Substitutions in a minibinder directed at tetratricopeptide repeat protein 33

The binder covered a largely helical surface of tetratricopeptide repeat protein 33 isoform X2, from Pentapetalae. This surface combined a nonpolar patch with polar and charged side chains and the turns between helices. All structures and effects on binding described here were computed, and none was confirmed by experiment.

Target sequence: MKMTWKKNAGDSKNKTRKRPISFNPNLPFEDLNSSSDTNTTAAKMKEGESRGNDDVSKKGTTSSDEEDEKRRNLAQDFEAQGNRLAEEAKYREALGKWESAITLMPERAILHEQKAQVLLELGEAWNALKAATRATELEPRWAEAWVTLGRAQLNYGEPDCAIESFDKALALKVFNLSLL

Starting binder sequence, 94 residues: DDDDRDDRRDEEIEEALEDFVEDHDDAIKRALKIVEAIMAMDASSGDDDDDDDDHGGRHPVKPGSSSVQRDMERAEERAERRAERARRRAERAQ

Folding the sequences together gives this model.
């Protein structure tokens, strides 16, 4: 139906090597962080503040394991505070608490997904798109993250991308049902 | 002669912008059908919001029918604004 209009006509003349990133939020990487890649190993070298070697020699519940558990517990407290604020429709305050939780646990996808949903309620489609994209990167088999990404794409004015995200979410839900 | 050509060009531009809006409307409607199917699956499973052990249970914000309707309205408004900006660009290129 619309595929014939979306056919790849005439792309060969324009140096198709241009980065077509402007429209594919499912693959938003490599536009900003590529320069920081060159220094990632060096960033770890700011160890002048610690003697991590001493801690490495110990097994079991080391100081780093205890710090990780404390960090997770604190992040959970911030997450719970954000959740309560969102239930009370205090969206800006909820975002603040979830940002504190994200600082402590940046790879917890639920924080990014909930942040995206609140940003959609506030009408901030671009910020919601960034947060929902992060959630799908962190948990690509989590159907609700793809729904939230599709909603953000729809609000941003990218309904074809939204269809792809919703199709992914639907496929994940159908697949999970088939496993039962 | 030149007036006829300008009128024909204006009609072609308007038709292209209308086709753009119609294509986006079709995509929005398909996106909404998929979302409605997903929400129906969630509802038929019974309140599955409570059985989410791997994500800590309740999500404090979840989409309802009013949120999805707002998503549609915003998507349509953006498509119309994009068509209007394209129209203005075409007028400046004349």
């Amino acid at each position: 139906m619309k595929m014939t209009w979306k056919k790849n006509a005439g792309d060969s003349k324009n140096k198709t090597r241009k980065r077509p990133i402007s429209f594919n939020p499912n693959l938003p990487f490599e536009d900003l962080n590529s320069s920081s890649d060159t220094n990632t190993t060096a960033a770890k070298m700011k160890e002048g503040e610690s003697r991590g070697n001493d801690d490495v020699s110990k097994k079991g519940t080391t100081s780093s394991d205890e710090e990780d558990e404390k960090r997770r517990n604190l992040a959970q407290d911030f997450e719970a505070q954000g959740n309560r604020l969102a239930e009370e429709a205090k969206y800006r305050e909820a975002l603040g608490k979830w940002e504190s939780a994200i600082t402590l646990m940046p790879e917890r996808a639920i924080l990014h997904e909930q942040k995206a949903q609140v940003l959609l309620e506030l009408g901030e489609a671009w910020n919601a798109l960034k947060a929902a994209t992060r959630a799908t990167e962190l948990e690509p088999r989590w159907a609700e993250a793809w729904v939230t990404l599709g909603r953000a794409q729809l609000n941003y004015g990218e309904p074809d991308c939204a269809i792809e995200s919703f199709d992914k979410a639907l496929a994940l839900k159908v697949f999970n049902l088939s496993l039962l | 002669d030149d007036d006829d050509r300008d009128d024909r060009r204006d009609e072609e531009i308007e038709e292209a912008l209308e086709d753009f809006v119609e294509d986006h409307d079709d995509a929005i409607k398909r996106a909404l059908k998929i979302v409605e199917a997903i929400m129906a699956m969630d509802a038929s499973s019974g309140d599955d919001d409570d059985d989410d052990d791997d994500h800590g249970g309740r999500h404090p914000v979840k989409p309802g029918s009013s949120s999805v309707q707002r998503d549609m309205e915003r998507a349509e408004e953006r498509a119309e604004r994009r068509a209007e900006r394209a129209r203005r660009r075409a007028e400046r290129a004349q």

In the starting model, the binder's first helix lay along target L154, P159, I163, F166 and L170. A loop following its short second helix crossed target Q114 and Q117, and its third helix ran past target R151 and N155. Each candidate was made from the incumbent, the best design up to that point, and compared with it.

Candidate 1. Given A to Q at position 27 and R to Q at position 74, the variant was expected to fall short of the starting design in binding the target. Binder A27, in the first helix, had rested against target P159, while R74, in the third, had hydrogen-bonded to the backbone of target L120 and touched N155. The variant could not be placed reliably. Glutamine may have been too bulky at the first site or too short at the second, and the pair was dropped.

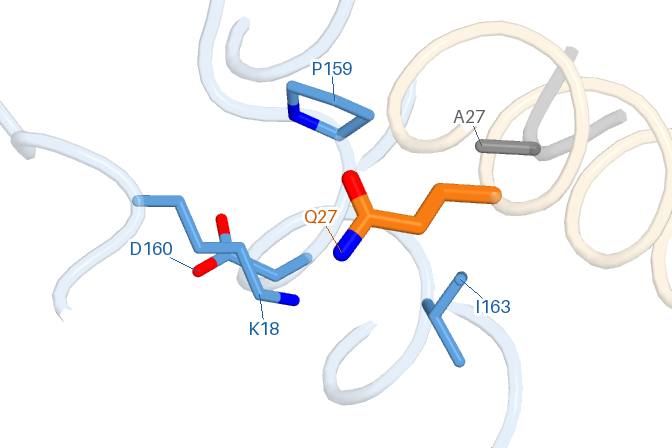
A to Q at position 27 is shown near target P159, D160 and I163, with the old side chain gray, the new one orange and target residues blue. Only one of the repeated predictions is pictured each time, with dashes for its possible hydrogen bonds; the discussion ignores those that don't recur across predictions.

Candidate 2. With D to S at position 23 and V to A at position 35, predicted affinity seemed lower than the incumbent's. Both sites lay in the first helix, where D23 had made no persistent contact and V35 had leaned on target F166. No dependable pose emerged. Trimming valine to alanine plausibly left the aromatic ring less well covered, although the substitutions were not tested apart. Neither was kept.

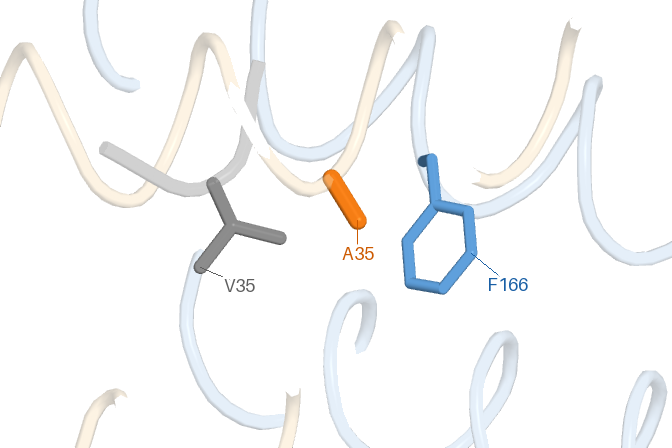
V to A at position 35 is shown beside target F166.

Candidate 3. For V to A at position 61 and D to Y at position 71, the computed effect on binding was strongly unfavorable. The backbone of loop residue V61 had hydrogen-bonded to target Q114 and Q117, and the residue had also nestled against Q117. In the third helix, D71 had formed a salt bridge with target R151 and a hydrogen bond with N155. The variant's placement was uncertain, but a bulky, uncharged tyrosine could not have kept that salt bridge, and alanine offered less surface than valine. Both were discarded.

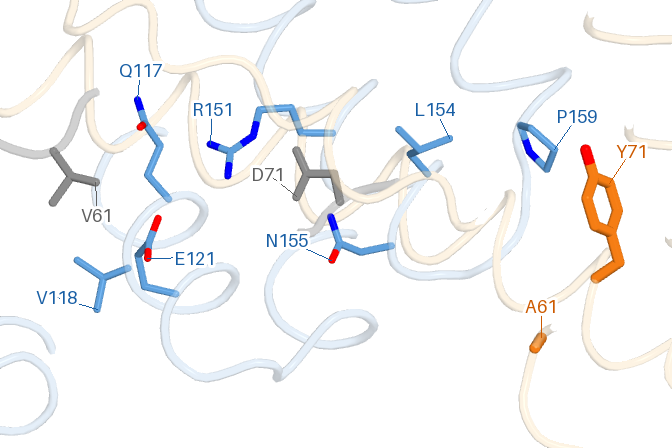
V to A at position 61 and D to Y at position 71 are overlaid on the earlier pose, near target Q117, R151 and N155.

Candidate 4. The predicted effect of D to E at position 25 and R to L at position 81 was favorable. Neither site, in the first and third helices respectively, held a steady contact with the target before or after. The pose shifted, but direct contacts did not explain the gain. Glutamate generally suits helices better than aspartate, so an indirect effect on the binder's fold was possible. This candidate became the incumbent, carrying E25 and L81 forward.

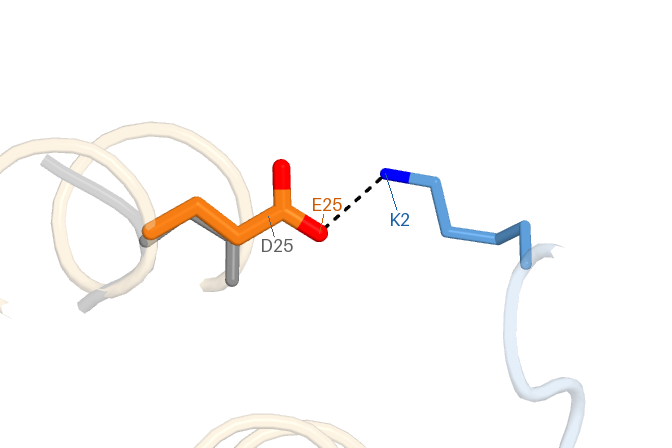
D to E at position 25 is shown with target K2, the old binder overlaid on the new pose.

Candidate 5. With R to N at position 70 and A to K at position 75, the modelled binder appeared to bind much less tightly. In the incumbent's third helix, R70 had formed a salt bridge with target E121, and A75 had sat against target L154. The variant had no trustworthy pose. Asparagine removed the positive charge and lysine put a long, charged chain at a nonpolar contact, so either could have contributed. The pair was rejected.

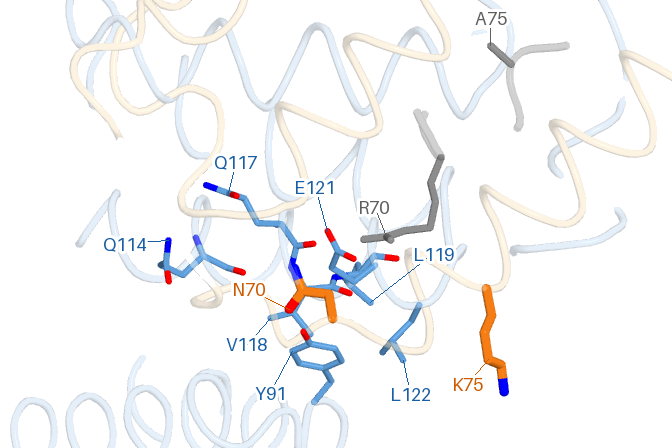
R to N at position 70 and A to K at position 75 are overlaid on the earlier pose, with target Q117, V118 and E121 among the residues drawn.

Candidate 6. For M to L at position 41 and S to I at position 67, the computed verdict on binding was roughly neutral. In the first helix, M41 had touched target L170 and K173, whereas leucine met K173, V174 and L177. In the third, isoleucine gave up the serine's hydrogen bond to target E121 and only grazed R151. As the pose moved, binder I34 reached target D167, while binder P60 and P63 left Q114 and R151, respectively. Gains and losses may have balanced, and the incumbent stood.

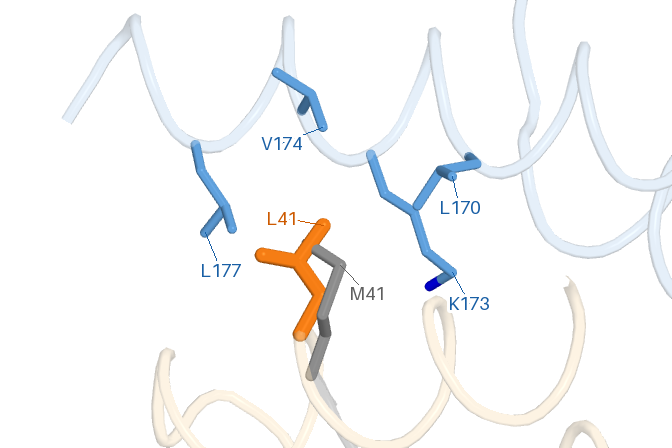
M to L at position 41 is shown among target L170, K173, V174 and L177.

Candidate 7. Given I to T at position 34 and R to Q at position 87, the variant was expected to fall far short of the incumbent. Binder I34, in the first helix, had covered target I163 and F166, while R87, in the third, had only brushed target W5. No reliable arrangement was obtained. A short, polar threonine would probably cover the nonpolar patch poorly, though its share of the loss was not isolated. Neither substitution was retained.

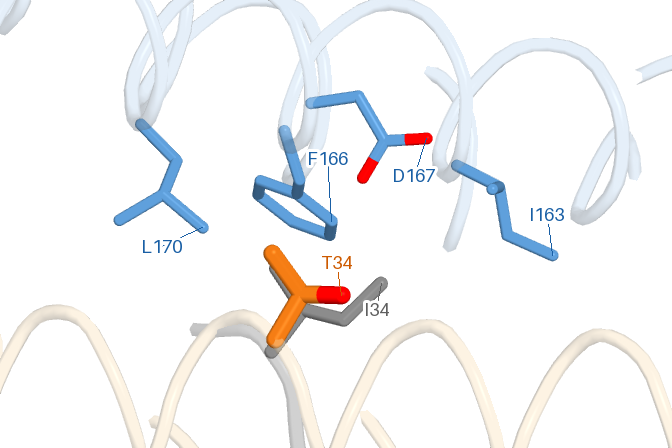
I to T at position 34 is shown near target I163, F166, D167 and L170.

Candidate 8. With P to K at position 60 and R to V at position 85, predicted affinity seemed about the same as the incumbent's. Loop residue P60 had fitted against target N83, A86, E87 and Q114, but lysine found no lasting partner in the shifted pose. Position 85, in the third helix, was free of steady contacts in both designs. The proline's contacts thus looked dispensable, at least in this pairing. The incumbent was unchanged.

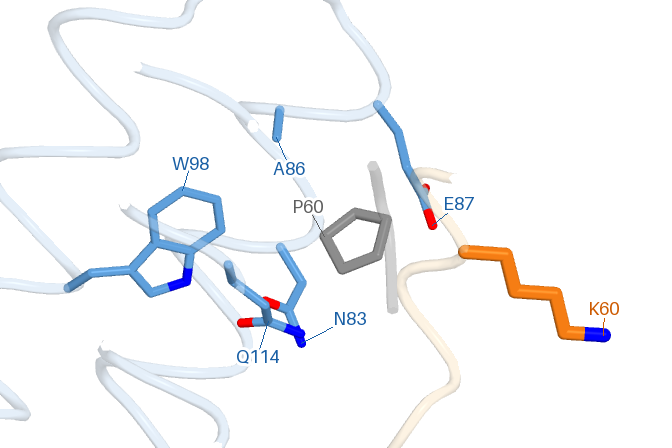
P to K at position 60 is shown with target N83, A86, E87, W98 and Q114.

Candidate 9. For A to I at position 31 and E to Q at position 77, the computed effect on binding was unfavorable. In the first helix, A31 had touched target L154 and F166, and isoleucine added P159 and I163. Position 77, in the third helix, stayed out of contact. The pose shifted, and binder R30 and I34 gained contacts, but I28 left target P159, and binder S67 and R74 lost hydrogen bonds to target E121 and L120. The larger side chain may have wedged the helices out of position despite touching more of the target. The pair was dropped.

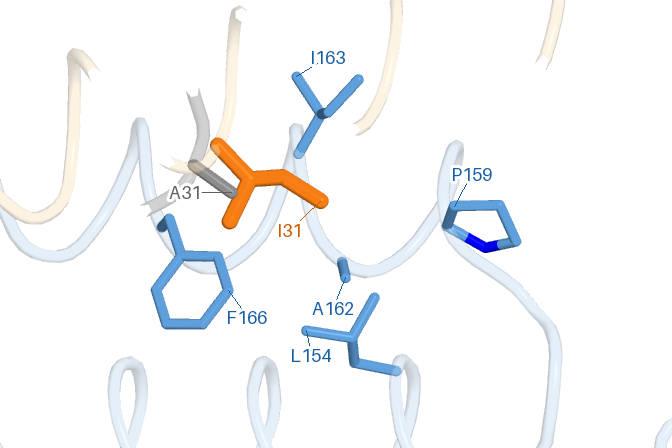
A to I at position 31 is shown among target L154, P159, I163 and F166.

Candidate 10. The predicted effect of H to I at position 59 and L to Y at position 81 was detrimental. Loop residue H59 had rested on target I110, whereas isoleucine lay against N83 and E87 and hydrogen-bonded through its backbone to Q114. Tyrosine, in the third helix, made only glancing contact with target L27 and E30. Binder H55, G57 and R58 found new partners, but P60 and P63 lost target Q114 and R151. The rearranged loop may have fitted less well, although loss of L81 could also have mattered. Neither change was kept.

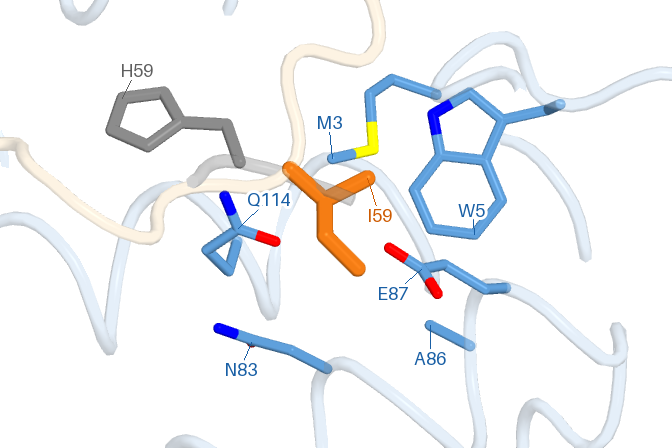
H to I at position 59 is shown near target N83, E87 and Q114, the old binder overlaid on the new pose.

Candidate 11. With I to R at position 34 and E to Y at position 84, the modelled binder appeared to bind about as tightly as the incumbent. Arginine preserved the contacts with target I163 and F166, reached L170 and formed a salt bridge with D167. In the third helix, tyrosine lost the glutamate's contact with target W5. In the shifted pose, binder R30 paired with target D160, and binder D71 no longer pressed against R151. Arginine's long hydrocarbon stem probably supplied nonpolar coverage that threonine could not. The incumbent stood.

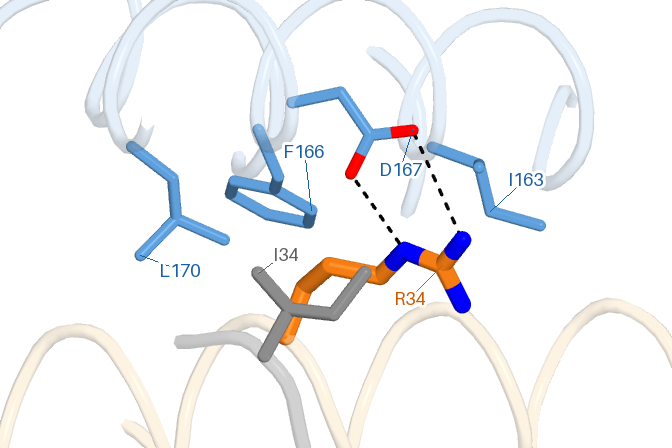
I to R at position 34 is shown with target I163, F166, D167 and L170.

Candidate 12. For R to K at position 58 and R to D at position 70, the computed verdict on binding was unfavorable. Loop residue R58 had only skimmed target N83 and E87, and lysine still skimmed N83. Aspartate at position 70 lost the salt bridge to target E121, and binder R82 slipped from target G157 as the pose moved. Both this candidate and candidate 5 had removed R70 and fared worse, suggesting that a positive charge suited this site, though each carried another substitution. The pair was discarded.

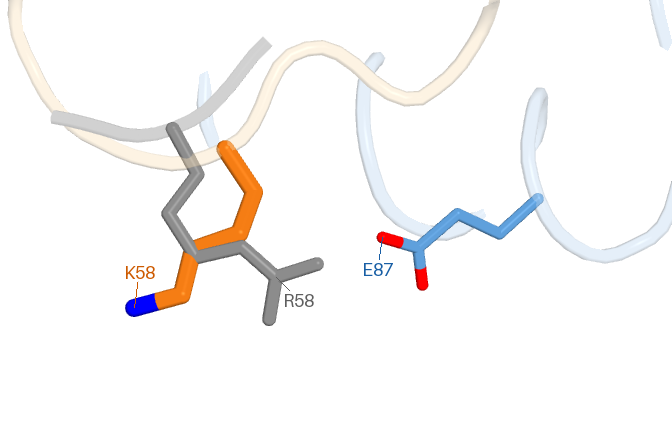
R to K at position 58 is shown beside target E87.

Candidate 13. Given R to Q at position 58 and R to V at position 78, the variant was expected roughly to equal the incumbent in binding. Glutamine gave up the faint loop contacts with target N83 and E87. In the third helix, R78 had lain against target Y156 and G157, and valine kept only G157. The pose shifted, and binder R74 lost a hydrogen bond to the backbone of target E121. R58 therefore seemed to contribute little, pointing further to position 70 as the cause of the previous loss. The incumbent remained.

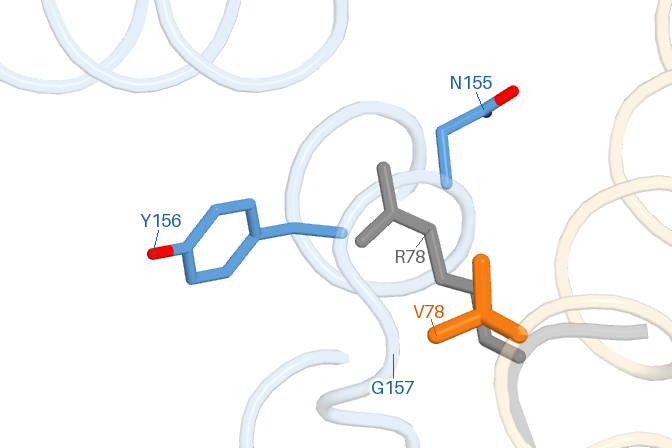
R to V at position 78 is shown near target N155, Y156 and G157, the old binder overlaid on the new pose.

Candidate 14. With K to L at position 62 and S to P at position 67, predicted affinity seemed far lower. Loop residue K62 had made marginal contact with target Q117, whereas leucine settled against A86 and E121. Proline lost the serine's hydrogen bond to E121 and only grazed target R151. Binder V61 lost its hold on Q117, including the backbone hydrogen bond, and binder P63 moved from R151 to A89, although I34 gained target L170. Candidate 6 had tolerated losing S67, so displacement of the loop, by leucine or by proline's rigid backbone, was the likelier cause. Both were rejected.

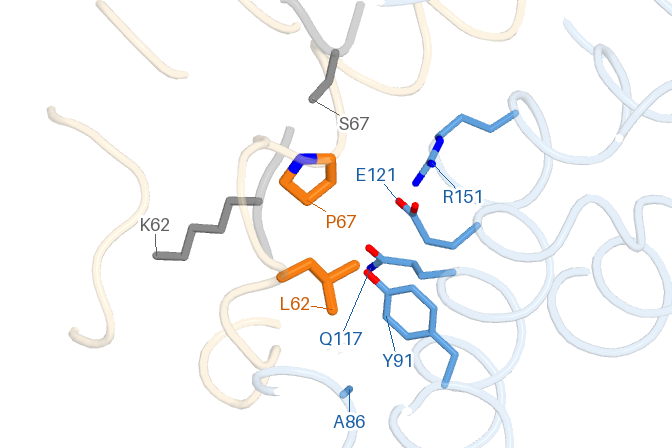
K to L at position 62 and S to P at position 67 are shown near target A86, Q117, E121 and R151, the old binder overlaid on the new pose.

Candidate 15. For V to I at position 35 and P to W at position 63, the computed effect on binding was favorable. Isoleucine kept the contact with target F166 and extended to R151. In the loop, P63 had touched only target R151, whereas tryptophan lay against E144, V147 and R151, hydrogen-bonded to E144 and added a backbone hydrogen bond to Q117. In the shifted pose, binder R74 gained a hydrogen bond to target N155, while S67 and R74 lost theirs to E121 and binder R82 eased away from G157. Tryptophan offers a broad ring and, unlike proline, can donate hydrogen bonds, which probably suited this mixed surface, but the credit could not be divided between the substitutions. This candidate became the incumbent, with I35 and W63 carried forward.

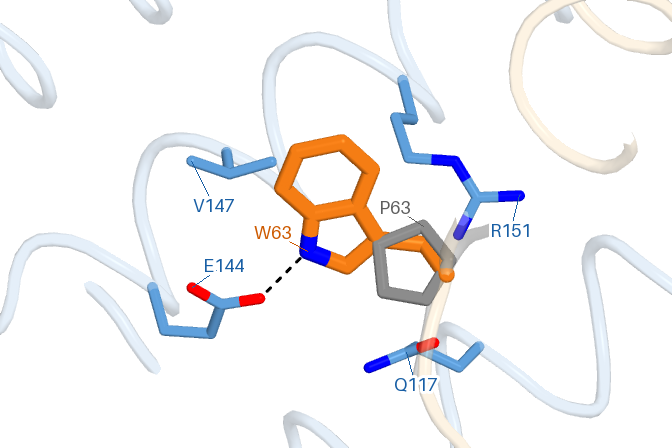
P to W at position 63 is shown with target Q117, E144, V147 and R151.

Candidate 16. The predicted effect of E to R at position 77 and E to D at position 80 was about neutral. Neither third-helix site engaged the target before or after, which may explain why even a charge reversal was tolerated. As the pose shifted, binder R74 traded its hydrogen bond with target N155 for one with the backbone of E121. The pair was not adopted.

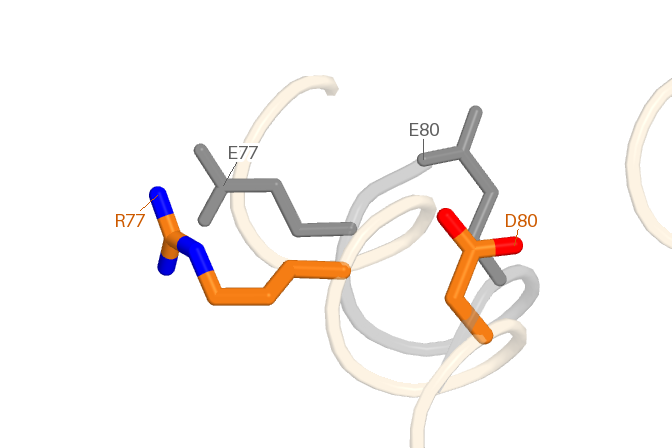
E to R at position 77 and E to D at position 80 are shown, with no target residue near enough to be drawn.

The best design overall was candidate 15, which differed from the start by E25, I35, W63 and L81. It was predicted to bind far better than the starting design, and its interface was modelled with confidence.

Final binder sequence: DDDDRDDRRDEEIEEALEDFVEDHEDAIKRALKIIEAIMAMDASSGDDDDDDDDHGGRHPVKWGSSSVQRDMERAEERAELRAERARRRAERAQ

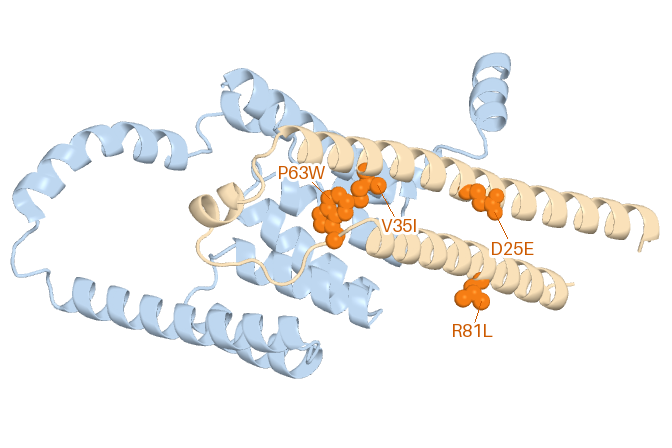
The final complex is shown with the target pale blue, the binder pale orange and the side chains that differ from the start as orange spheres.

Although every substitution was tested in a pair, the predictions favored a consistent arrangement. The target patch around P159, I163, F166 and L170 suited a closely fitted first helix, with alanine at binder positions 27 and 31 and substantial nonpolar surface at 34, 35, 38 and 41. Arginine could stand in at 34. In the loop, the models favored backbone hydrogen bonds from V61 to target Q114 and Q117, and tryptophan at 63 against target E144, V147 and R151. In the third helix, they favored a positive charge at 70 facing target E121, a negative charge at 71 facing R151, a long hydrogen-bond donor at 74 and a small side chain at 75 beside L154. E25 and L81 were favored together for reasons the contacts did not reveal, while positions 58 and 60 appeared tolerant. The changes to avoid, on these predictions, were enlarging the closely seated alanines, shortening the side chains over F166, removing the charges at 70 and 71, and pulling the loop away from Q117.